The target is a TY-Chap N-terminal domain-containing protein from Actinomycetes.

Target sequence: MDWEHFITALAEELAKLPAGALVVISEPGEGKQSRYVQFAQSSGELVGYVVYNGFLDERVRATPRGEEAIMDAGWNPPRGPHDNWWQSLGWPATSKQYRDLARAIVIALRDGYGIDDISHWRYQAWNERSGEPIELRGLGLRPR

Starting minibinder: MENLAAEARGMTLDEFVTHLYDVKKGLRPKDRKVITELIEALEAAGVSDEEKERRADEVLREHPGFDLRAVVDGYFARQ

The predicted pose of the binder on its target:
């Protein structure tokens, strides 16, 4: 999958998330072997997350240089309720803000974790208030 | 909820912790911390299974809006 295509697709899907939306996009595997990103849309903000090394097996962790790339892309280390690398947008956000967040996701995956292909990754998305699944039809990934 | 409790009953510690990590990925941010605390209780070194169960119970009592009681009880009932 082309990273620029993924940035555009992700930004468009994030802009459509309703309040209460929860999203996880993860590689195949279970537990500490699976790297992932997450999004949580509340009434006032969209928070993006990138998995933190503390929740990963050492084989799939970001190196110290990779962690520098994650921080340089604007990700904050875990703090308070944020258990992973995080950053947020006020809601509603602009198209540029959604695209910038999607680019920061790609930088974390590509440059932080050394991942060169996410075409096999899958997503799960649902609304926590209704319990209903959310389809990310434009994402270009299969649901889990 | 009954399906999750029944599944937990047959799990080893490693299987249960793996399952909890997978559940955590999808939770809203404030609820993820509850799972992390639960995992820490279950993986505590040098403590008995009875003490792990007591610590897990304390985590769930401290988070009354969080509904994993049946799953945790199912895991410990295995023995």
């Amino acid at each position: 999958m082309d990273w620029e295509h993924f940035i555009t697709a992700l930004a468009e899907e994030l802009a459509k998330l309703p309040a209460g939306a929860l999203v996880v996009i993860s590689e195949p595997g279970e537990g500490k072997q699976s790297r992932y990103v997450q999004f949580a849309q509340s009434s006032g903000e969209l928070v993006g997350y990138v998995v933190y090394n503390g929740f990963l097996d050492e084989r799939v962790r970001a190196t110290p240089r990779g962690e520098e790339a994650i921080m340089d892309a604007g990700w904050n280390p875990p703090r308070g309720p944020h258990d992973n690398w995080w950053q947020s947008l006020g809601w509603p956000a602009t198209s540029k803000q959604y695209r910038d967040l999607a680019r920061a996701i790609v930088i974390a995956l590509r440059d932080g974790y050394g991942i060169d292909d996410i075409s096999h990754w899958r997503y799960q998305a649902w609304n926590e208030r209704s319990g209903e699944p959310i389809e990310l039809r434009g994402l270009g990934l299969r649901p889990r | 909820m009954e399906n999750l409790a029944a599944e937990a009953r047959g799990m080893t510690l490693d299987e249960f912790v793996t399952h909890l990590y997978d559940v955590k990925k999808g939770l809203r941010p404030k609820d993820r911390k509850v799972i992390t605390e639960l995992i820490e209780a279950l993986e505590a070194a040098g403590v008995s299974d009875e003490e792990k169960e007591r610590r897990a119970d304390e985590v769930l009592r401290e988070h009354p809006g969080f509904d994993l009681r049946a799953v945790v009880d199912g895991y410990f009932a295995r023995q």

All structures and binding changes described here are computed predictions, not experimental observations.

The first step is R28F. The binder's R28, in the loop between helices 2 and 3, lies against the target's L22 and forms a salt bridge with its E128. The mutant underperforms in silico, so the starting sequence remains the working design. The model finds no reliable placement for this binder. Phenylalanine might suit a leucine neighbor, but it cannot pair with a glutamate, and that loss is a likely cause.

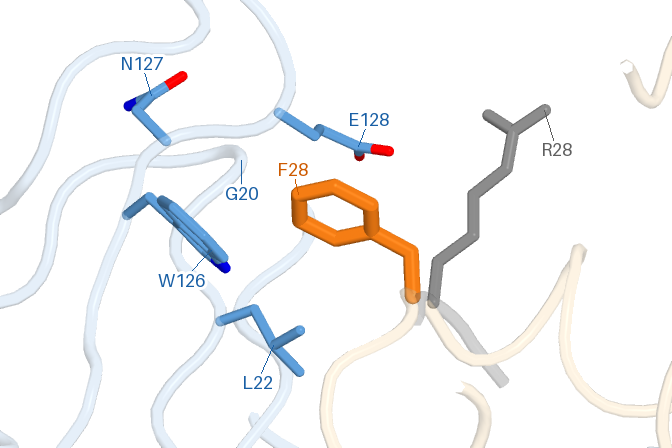
R28F near the target's L22, W126 and E128, with the old side chain in gray, the new one in orange and target residues in blue. Only one of the repeated predictions is pictured each time, with dashes for its possible hydrogen bonds; a bond that most other predictions lack is treated as absent in the text.

Step 2 combines K24W and R28K. The binder's K24, on helix 2, forms a salt bridge with the target's D83, while R28 pairs with the target's E128. Predicted affinity decreases sharply, and both mutations are dropped. The binding arrangement becomes uncertain. Lysine preserves the charge at position 28 and tryptophan removes it at 24, but this step cannot divide the blame between them.

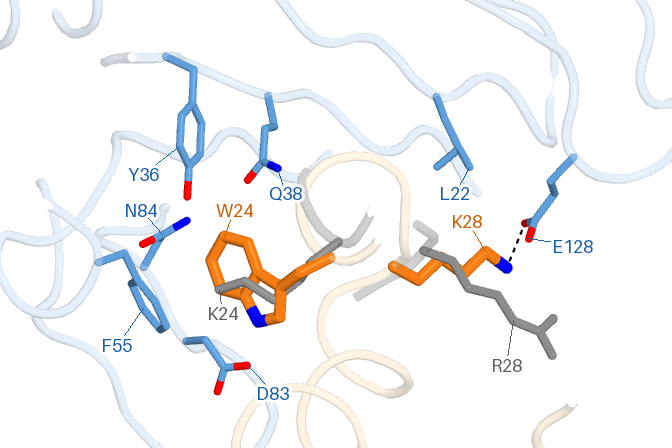
K24W and R28K, with the target's L22, F55, D83 and E128.

Step 3 makes Y21Q on helix 2, where the tyrosine rests against the target's loop residues G31, K32 and F55. The mutation is expected to hurt and is not kept. No dependable model of the complex emerges. A flat aromatic ring can cover a glycine, a lysine's hydrocarbon stem and another ring together, which a smaller, polar glutamine probably does less well.

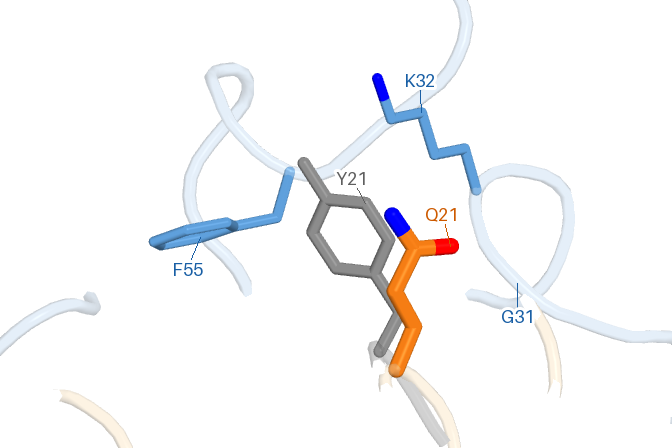
Y21Q beside the target's G31, K32 and F55.

Step 4 tries G26F at the end of helix 2, where the glycine only grazes the target's L22 and W126. The mutation is predicted to be tolerated, with essentially no change, and the working design stays as it is. The new ring reaches the target's V24, Q124, W126 and R144. These added contacts do not explain the flat result, a reminder that covering more surface need not improve a design.

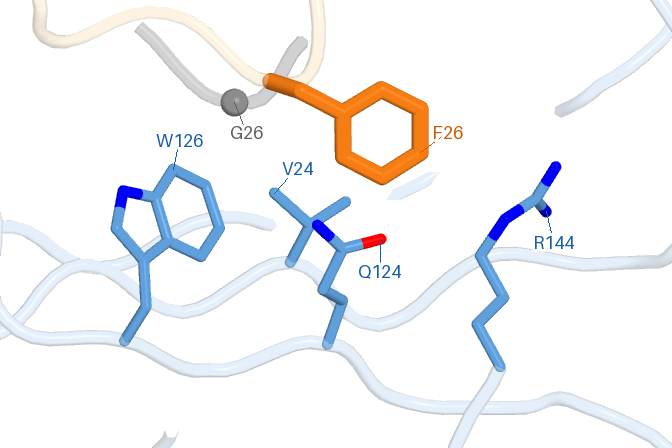
G26F with the target's V24, Q124, W126 and R144.

Step 5 pairs G26F with T36K. The glycine lies at the edge of the target's L22 and W126, and the threonine, on helix 3, just brushes its F55. The pair outperforms the starting sequence in silico by a wide margin and becomes the working design.

F26 now lies against the target's V24, Q124 and W126, and K36 against its F55, while the binder's T18 loses contact with the target's E30. Lysine's long stem can plausibly cover an aromatic ring better than threonine can. Since G26F alone changes little, adding T36K makes the difference, though it may need F26 to do so.

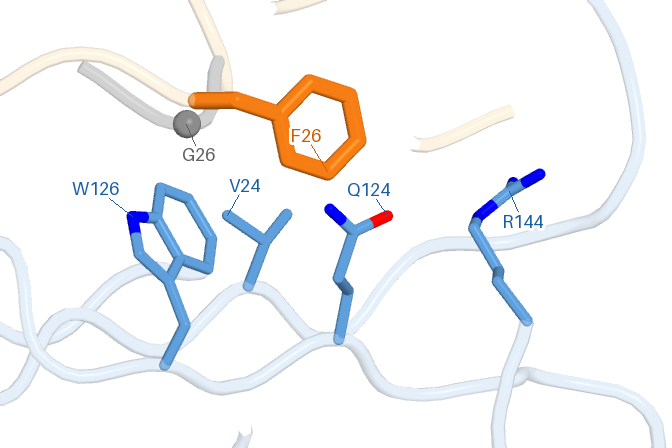
G26F, shown with the target's V24, Q124, W126 and R144.

Step 6 tests K24W by itself. In the working design, the binder's K24 hydrogen-bonds to the target's Y36, touches its F55 and forms the salt bridge with its D83. The mutant comes out far behind in the prediction and is discarded. Its position on the target is unresolved. Tryptophan gives up the charge and probably crowds a site suited to a slender side chain, which could also account for step 2.

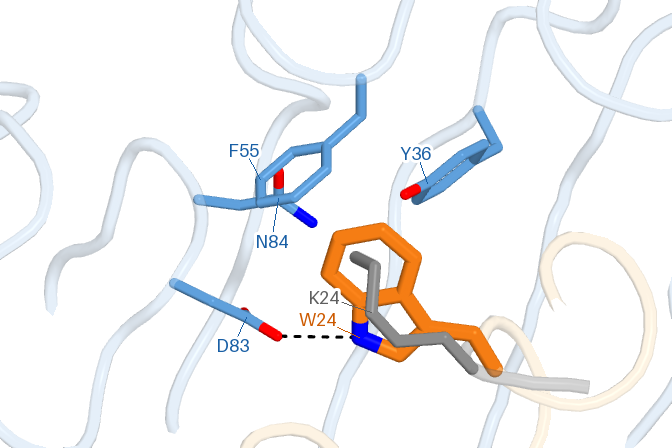
K24W among the target's Y36, F55, D83 and N84.

Step 7 is D31E, at a helix 3 position where the binder's aspartate makes no consistent contact with the target. This mutation is predicted to be highly damaging and is left out. The model cannot dock the mutant convincingly, and interface contacts offer no explanation. The shorter aspartate may help shape the binder near the start of this helix, but that is conjecture.

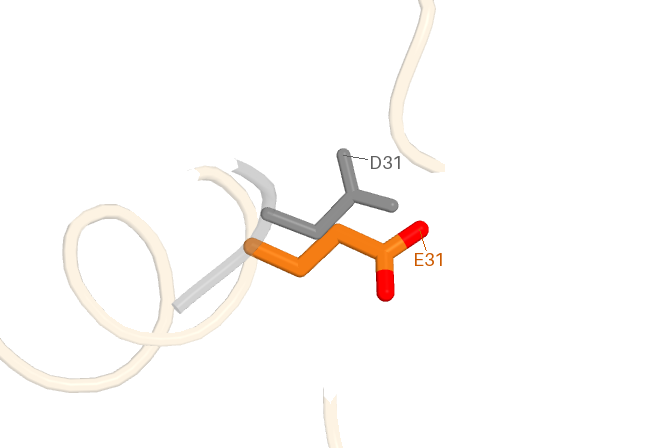
D31E, with no target residue close enough to be drawn.

Step 8 makes K24N, replacing the lysine that meets the target's Y36, F55 and D83. Predicted affinity decreases steeply, and K24 stays. The asparagine still hydrogen-bonds to the target's D83, but the salt bridge and both aromatic contacts are gone. Taken with K24W, this suggests that the position needs lysine's combination of reach and positive charge.

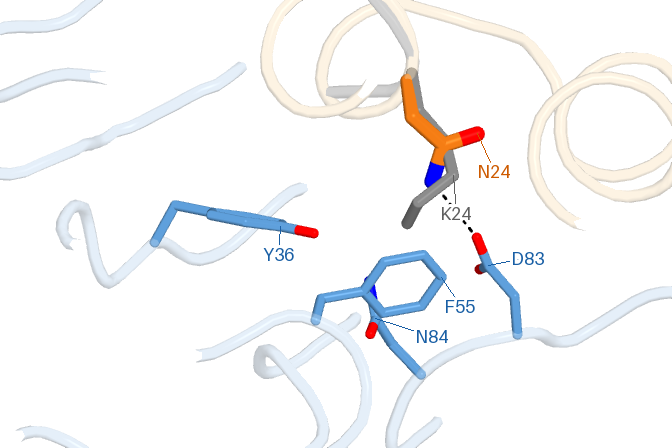
K24N with the target's Y36, F55, D83 and N84.

Step 9 introduces D22N and R32M. The binder's D22, on helix 2, sits against the target's E30 and hydrogen-bonds to the backbone of its G31. The binder's R32, on helix 3, hydrogen-bonds to the target's Q38, lies against its Y49 and forms a salt bridge with its D83. The pair underperforms badly in silico, and neither is kept. There is no trustworthy complex to inspect. Both mutations remove a charge while roughly preserving shape, and either could be responsible.

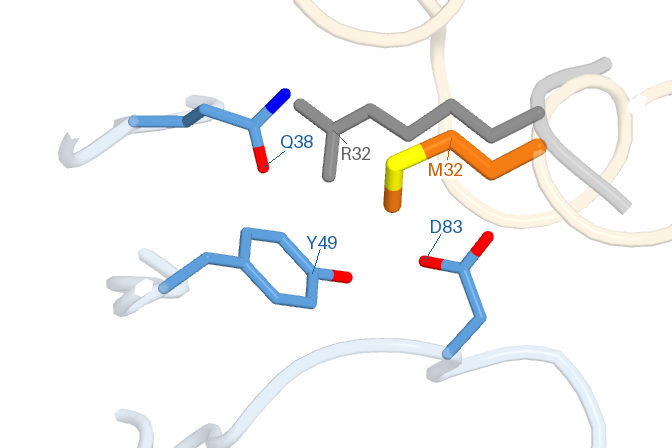
R32M, shown with the target's Q38, Y49 and D83.

Step 10 combines R32Q and K36E, altering the binder's arginine that meets the target's Q38, Y49 and D83 and its lysine that covers the target's F55. Together they are expected to hurt greatly, so the working design is unchanged. Again the binder has no well-defined placement. Two positive charges disappear and a negative one arrives near the target's acidic D83, which is plausibly unfavorable, although the two effects cannot be separated.

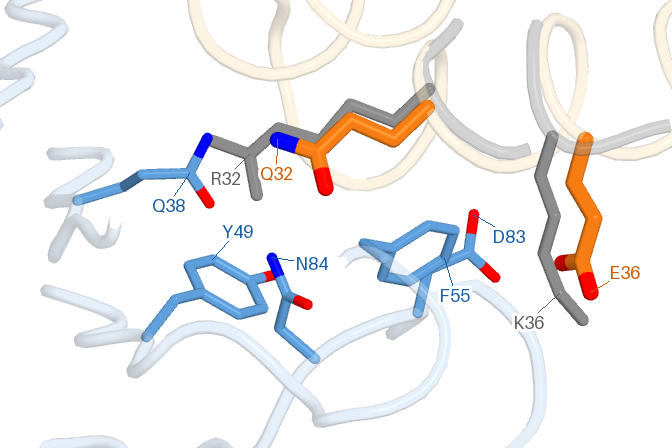
R32Q and K36E near the target's Q38, Y49, F55 and D83.

Step 11 changes the same arginine alone, with R32Y, at its site among the target's Q38, Y49 and D83. The prediction puts this mutant well behind, and it is set aside. Tyrosine touches and hydrogen-bonds to the target's D83 but loses the other two partners. The binder's P29 leaves the target's A40 and Y49, and its K36 trades the target's F55 for a salt bridge with D83. The binder's E43 also pairs with the target's K32. Helix 3 appears to shift, and the new salt bridges seem not to compensate.

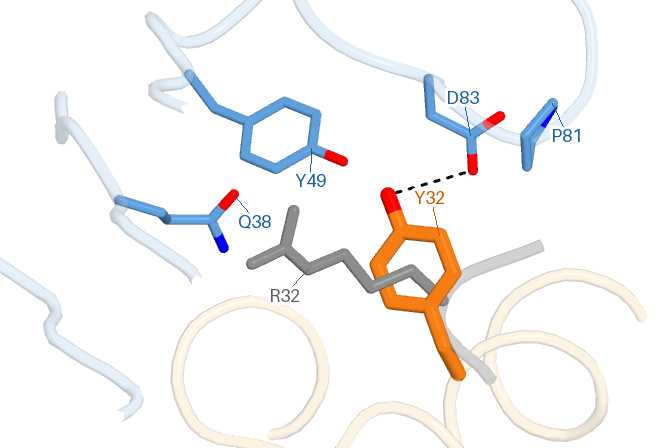
R32Y with the target's Q38, Y49, P81 and D83.

Step 12 is R32E, reversing the charge of the side chain that pairs with the target's D83. A large decrease in predicted affinity follows, and the arginine is retained. The model settles on no clear binding mode. Glutamate would be expected to repel the aspartate. Every replacement tried at position 32 lacks arginine's positive guanidinium group, a likely common thread.

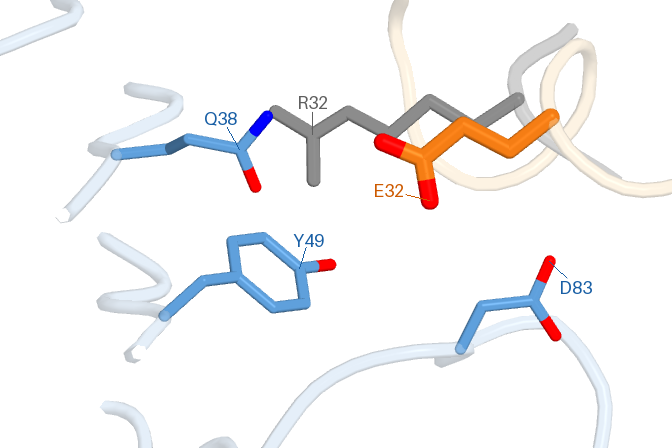
R32E beside the target's Q38, Y49 and D83.

Step 13 makes H19D on helix 2, where the histidine has no lasting contact with the target. The mutation is predicted to be advantageous and joins the working design. The aspartate also stays clear of the target, so contacts do not explain the gain. An effect on the binder's own structure or overall charge is possible.

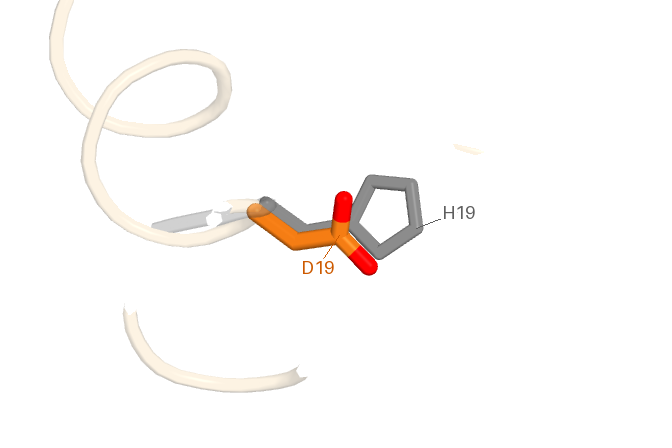
H19D, with no target residue near enough to appear.

Step 14 tries P29T at the start of helix 3, where the proline nestles against the target's A40 and Y49. The mutant comes out behind in the prediction, so the proline stays. Threonine hydrogen-bonds to the target's Y49 and touches its P81 and H82, but loses A40. The binder's R32 also loses its hydrogen bond to the target's Q38. Proline's compact, rigid ring probably both fills this spot and helps position the arginine one turn along.

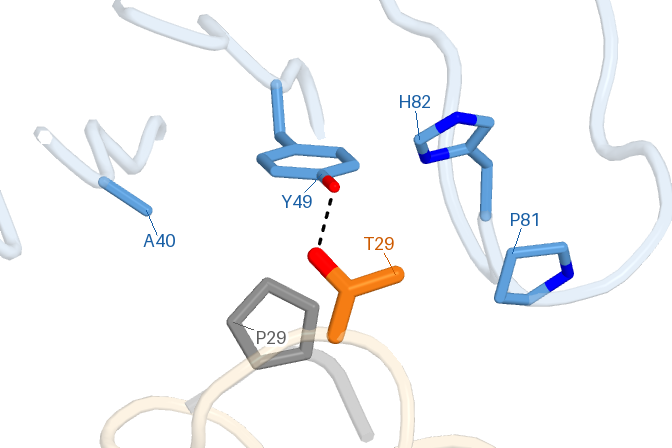
P29T with the target's A40, Y49, P81 and H82.

Step 15 is D22W. The binder's aspartate lies against the target's E30 and accepts a hydrogen bond from the backbone of its G31. The change is predicted to be very damaging and is not adopted. Tryptophan touches the target's E30 and R144, and the binder's E43 gains a salt bridge with the target's K32, but the backbone hydrogen bond is lost. That bond seems to matter more than relieving any repulsion between the two neighboring acids.

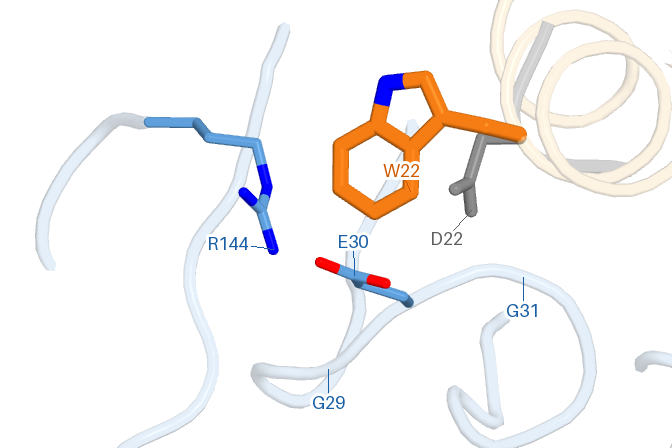
D22W beside the target's G29, E30, G31 and R144.

Step 16 pairs F26T with L27F. The binder's F26 covers the target's V24, Q124, W126 and R144, while L27, in the following loop, only skims the target's L22. In silico, the double mutant underperforms heavily, and both original residues stay. T26 keeps only the contact with the target's W126, and F27 finds no regular partner. Lost coverage may contribute, but glycine and phenylalanine at 26 fare alike in step 4, so disruption by F27 is also plausible.

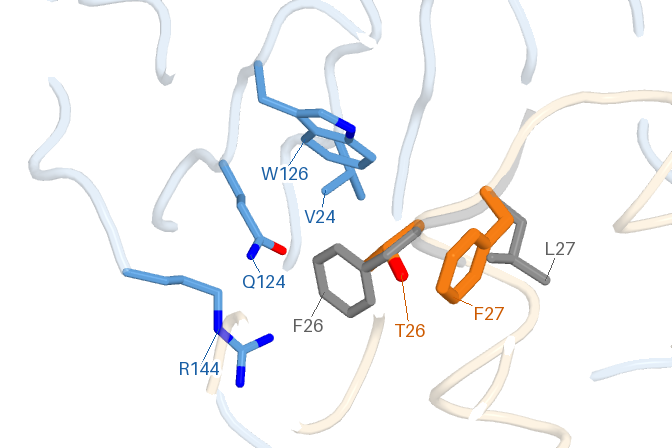
F26T and L27F, with the target's V24, Q124, W126 and R144.

Step 17 makes T18V on helix 2, where the threonine has only glancing contact with the target's G31. Predicted affinity is about unchanged, and the working design keeps T18. Valine makes the same faint contact, and the binder's R32 fits more closely against the target's Q38. The two side chains have similar shapes, and threonine's hydroxyl apparently contributes little here.

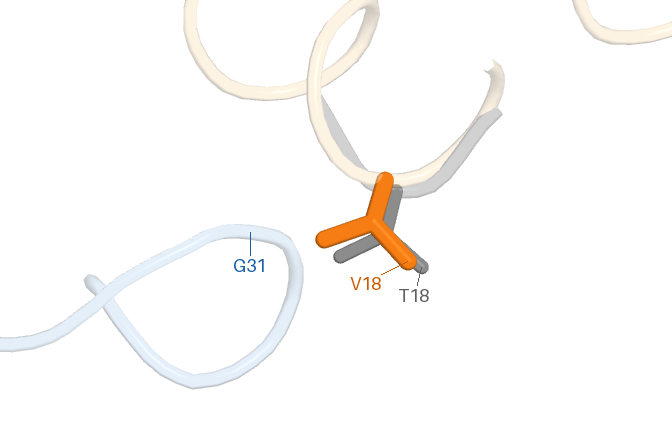
T18V next to the target's G31.

Step 18 is K33P, early in helix 3, where the lysine lightly brushes the target's G80 and P81. The mutation is expected to help and is carried into the working design. The new proline sits against the target's P81. Proline often disrupts helices, but this one may be close enough to the start to be accommodated, and its ring probably offers a better nonpolar contact than a mobile lysine.

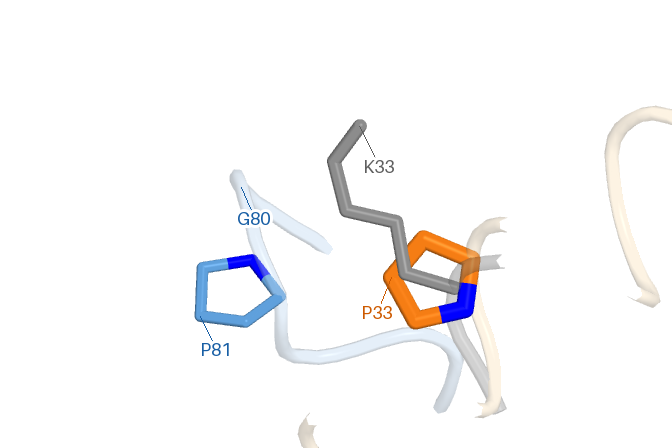
K33P facing the target's G80 and P81.

Step 19 tries D22H, at the binder's aspartate that touches the target's E30 and hydrogen-bonds to its G31 backbone. Predicted affinity decreases greatly, and D22 is kept. Histidine makes only marginal contact with the target's G29, E30 and G31. The binder's K25 also loses the target's V24, and its R28 fits less closely against the target's E128. As with tryptophan, a ring seems unable to replace the small acceptor that holds this loop.

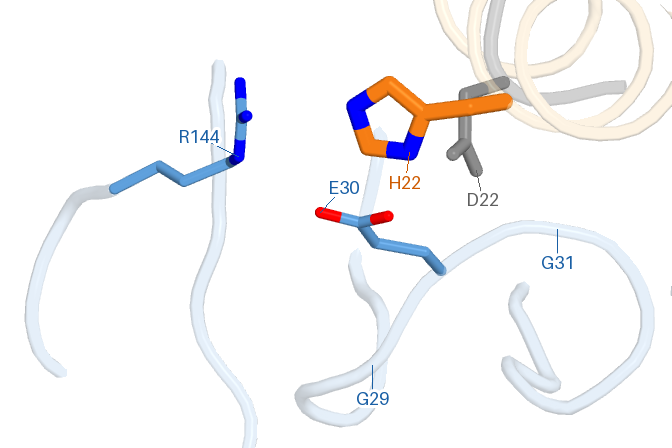
D22H with the target's G29, E30, G31 and R144.

The best design overall comes from step 18 and carries H19D, G26F, K33P and T36K. It comes out far ahead of the starting sequence in the prediction, with a confidently modelled interface.

Final design: MENLAAEARGMTLDEFVTDLYDVKKFLRPKDRPVIKELIEALEAAGVSDEEKERRADEVLREHPGFDLRAVVDGYFARQ

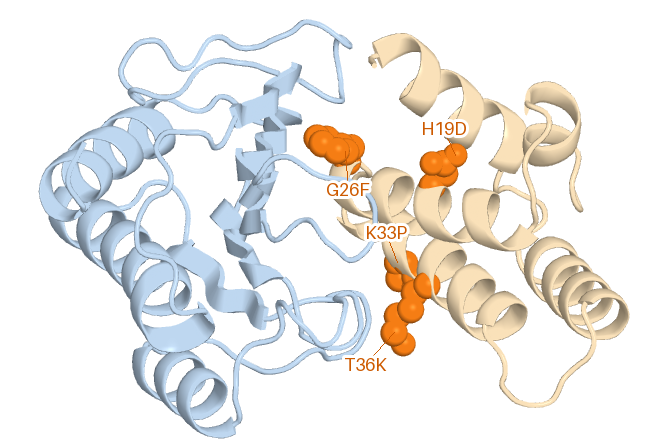
The whole final complex, with the target in pale blue, the binder in pale orange and the side chains that differ from the start as orange spheres.

Against this target, the predictions favor long, positively charged side chains at three binder positions: K24 and R32 converging on the target's D83, and R28 pairing with its E128. At binder position 22 they favor aspartate, which hydrogen-bonds to the target's G31 backbone despite the nearby E30. The binder's K25 is never varied, but it contacts the target's V24, S34, Y36 and Q38 in the model.

Around these polar contacts, the predictions favor close nonpolar fit. The target's F55 is covered by the binder's aromatic Y21 and by the lysines at 24 and 36. Compact prolines suit binder position 29, against the target's A40 and Y49, and position 33, against its P81. The binder's F26 covers the patch around the target's W126, though it gives no predicted gain alone. Aspartate is preferred at binder positions 19 and 31 for reasons the contacts do not reveal, and position 18 accepts threonine or valine.

The changes to avoid, by these predictions, are removing the positive charge at binder positions 24, 28 or 32, placing a bulky ring at 22, and trading Y21 or P29 for a small polar residue. A neutral hydrogen bond to the target's D83 is a poor substitute for a salt bridge in both modelled cases, and extra contacts bring no predicted benefit when they come at the cost of these anchoring interactions.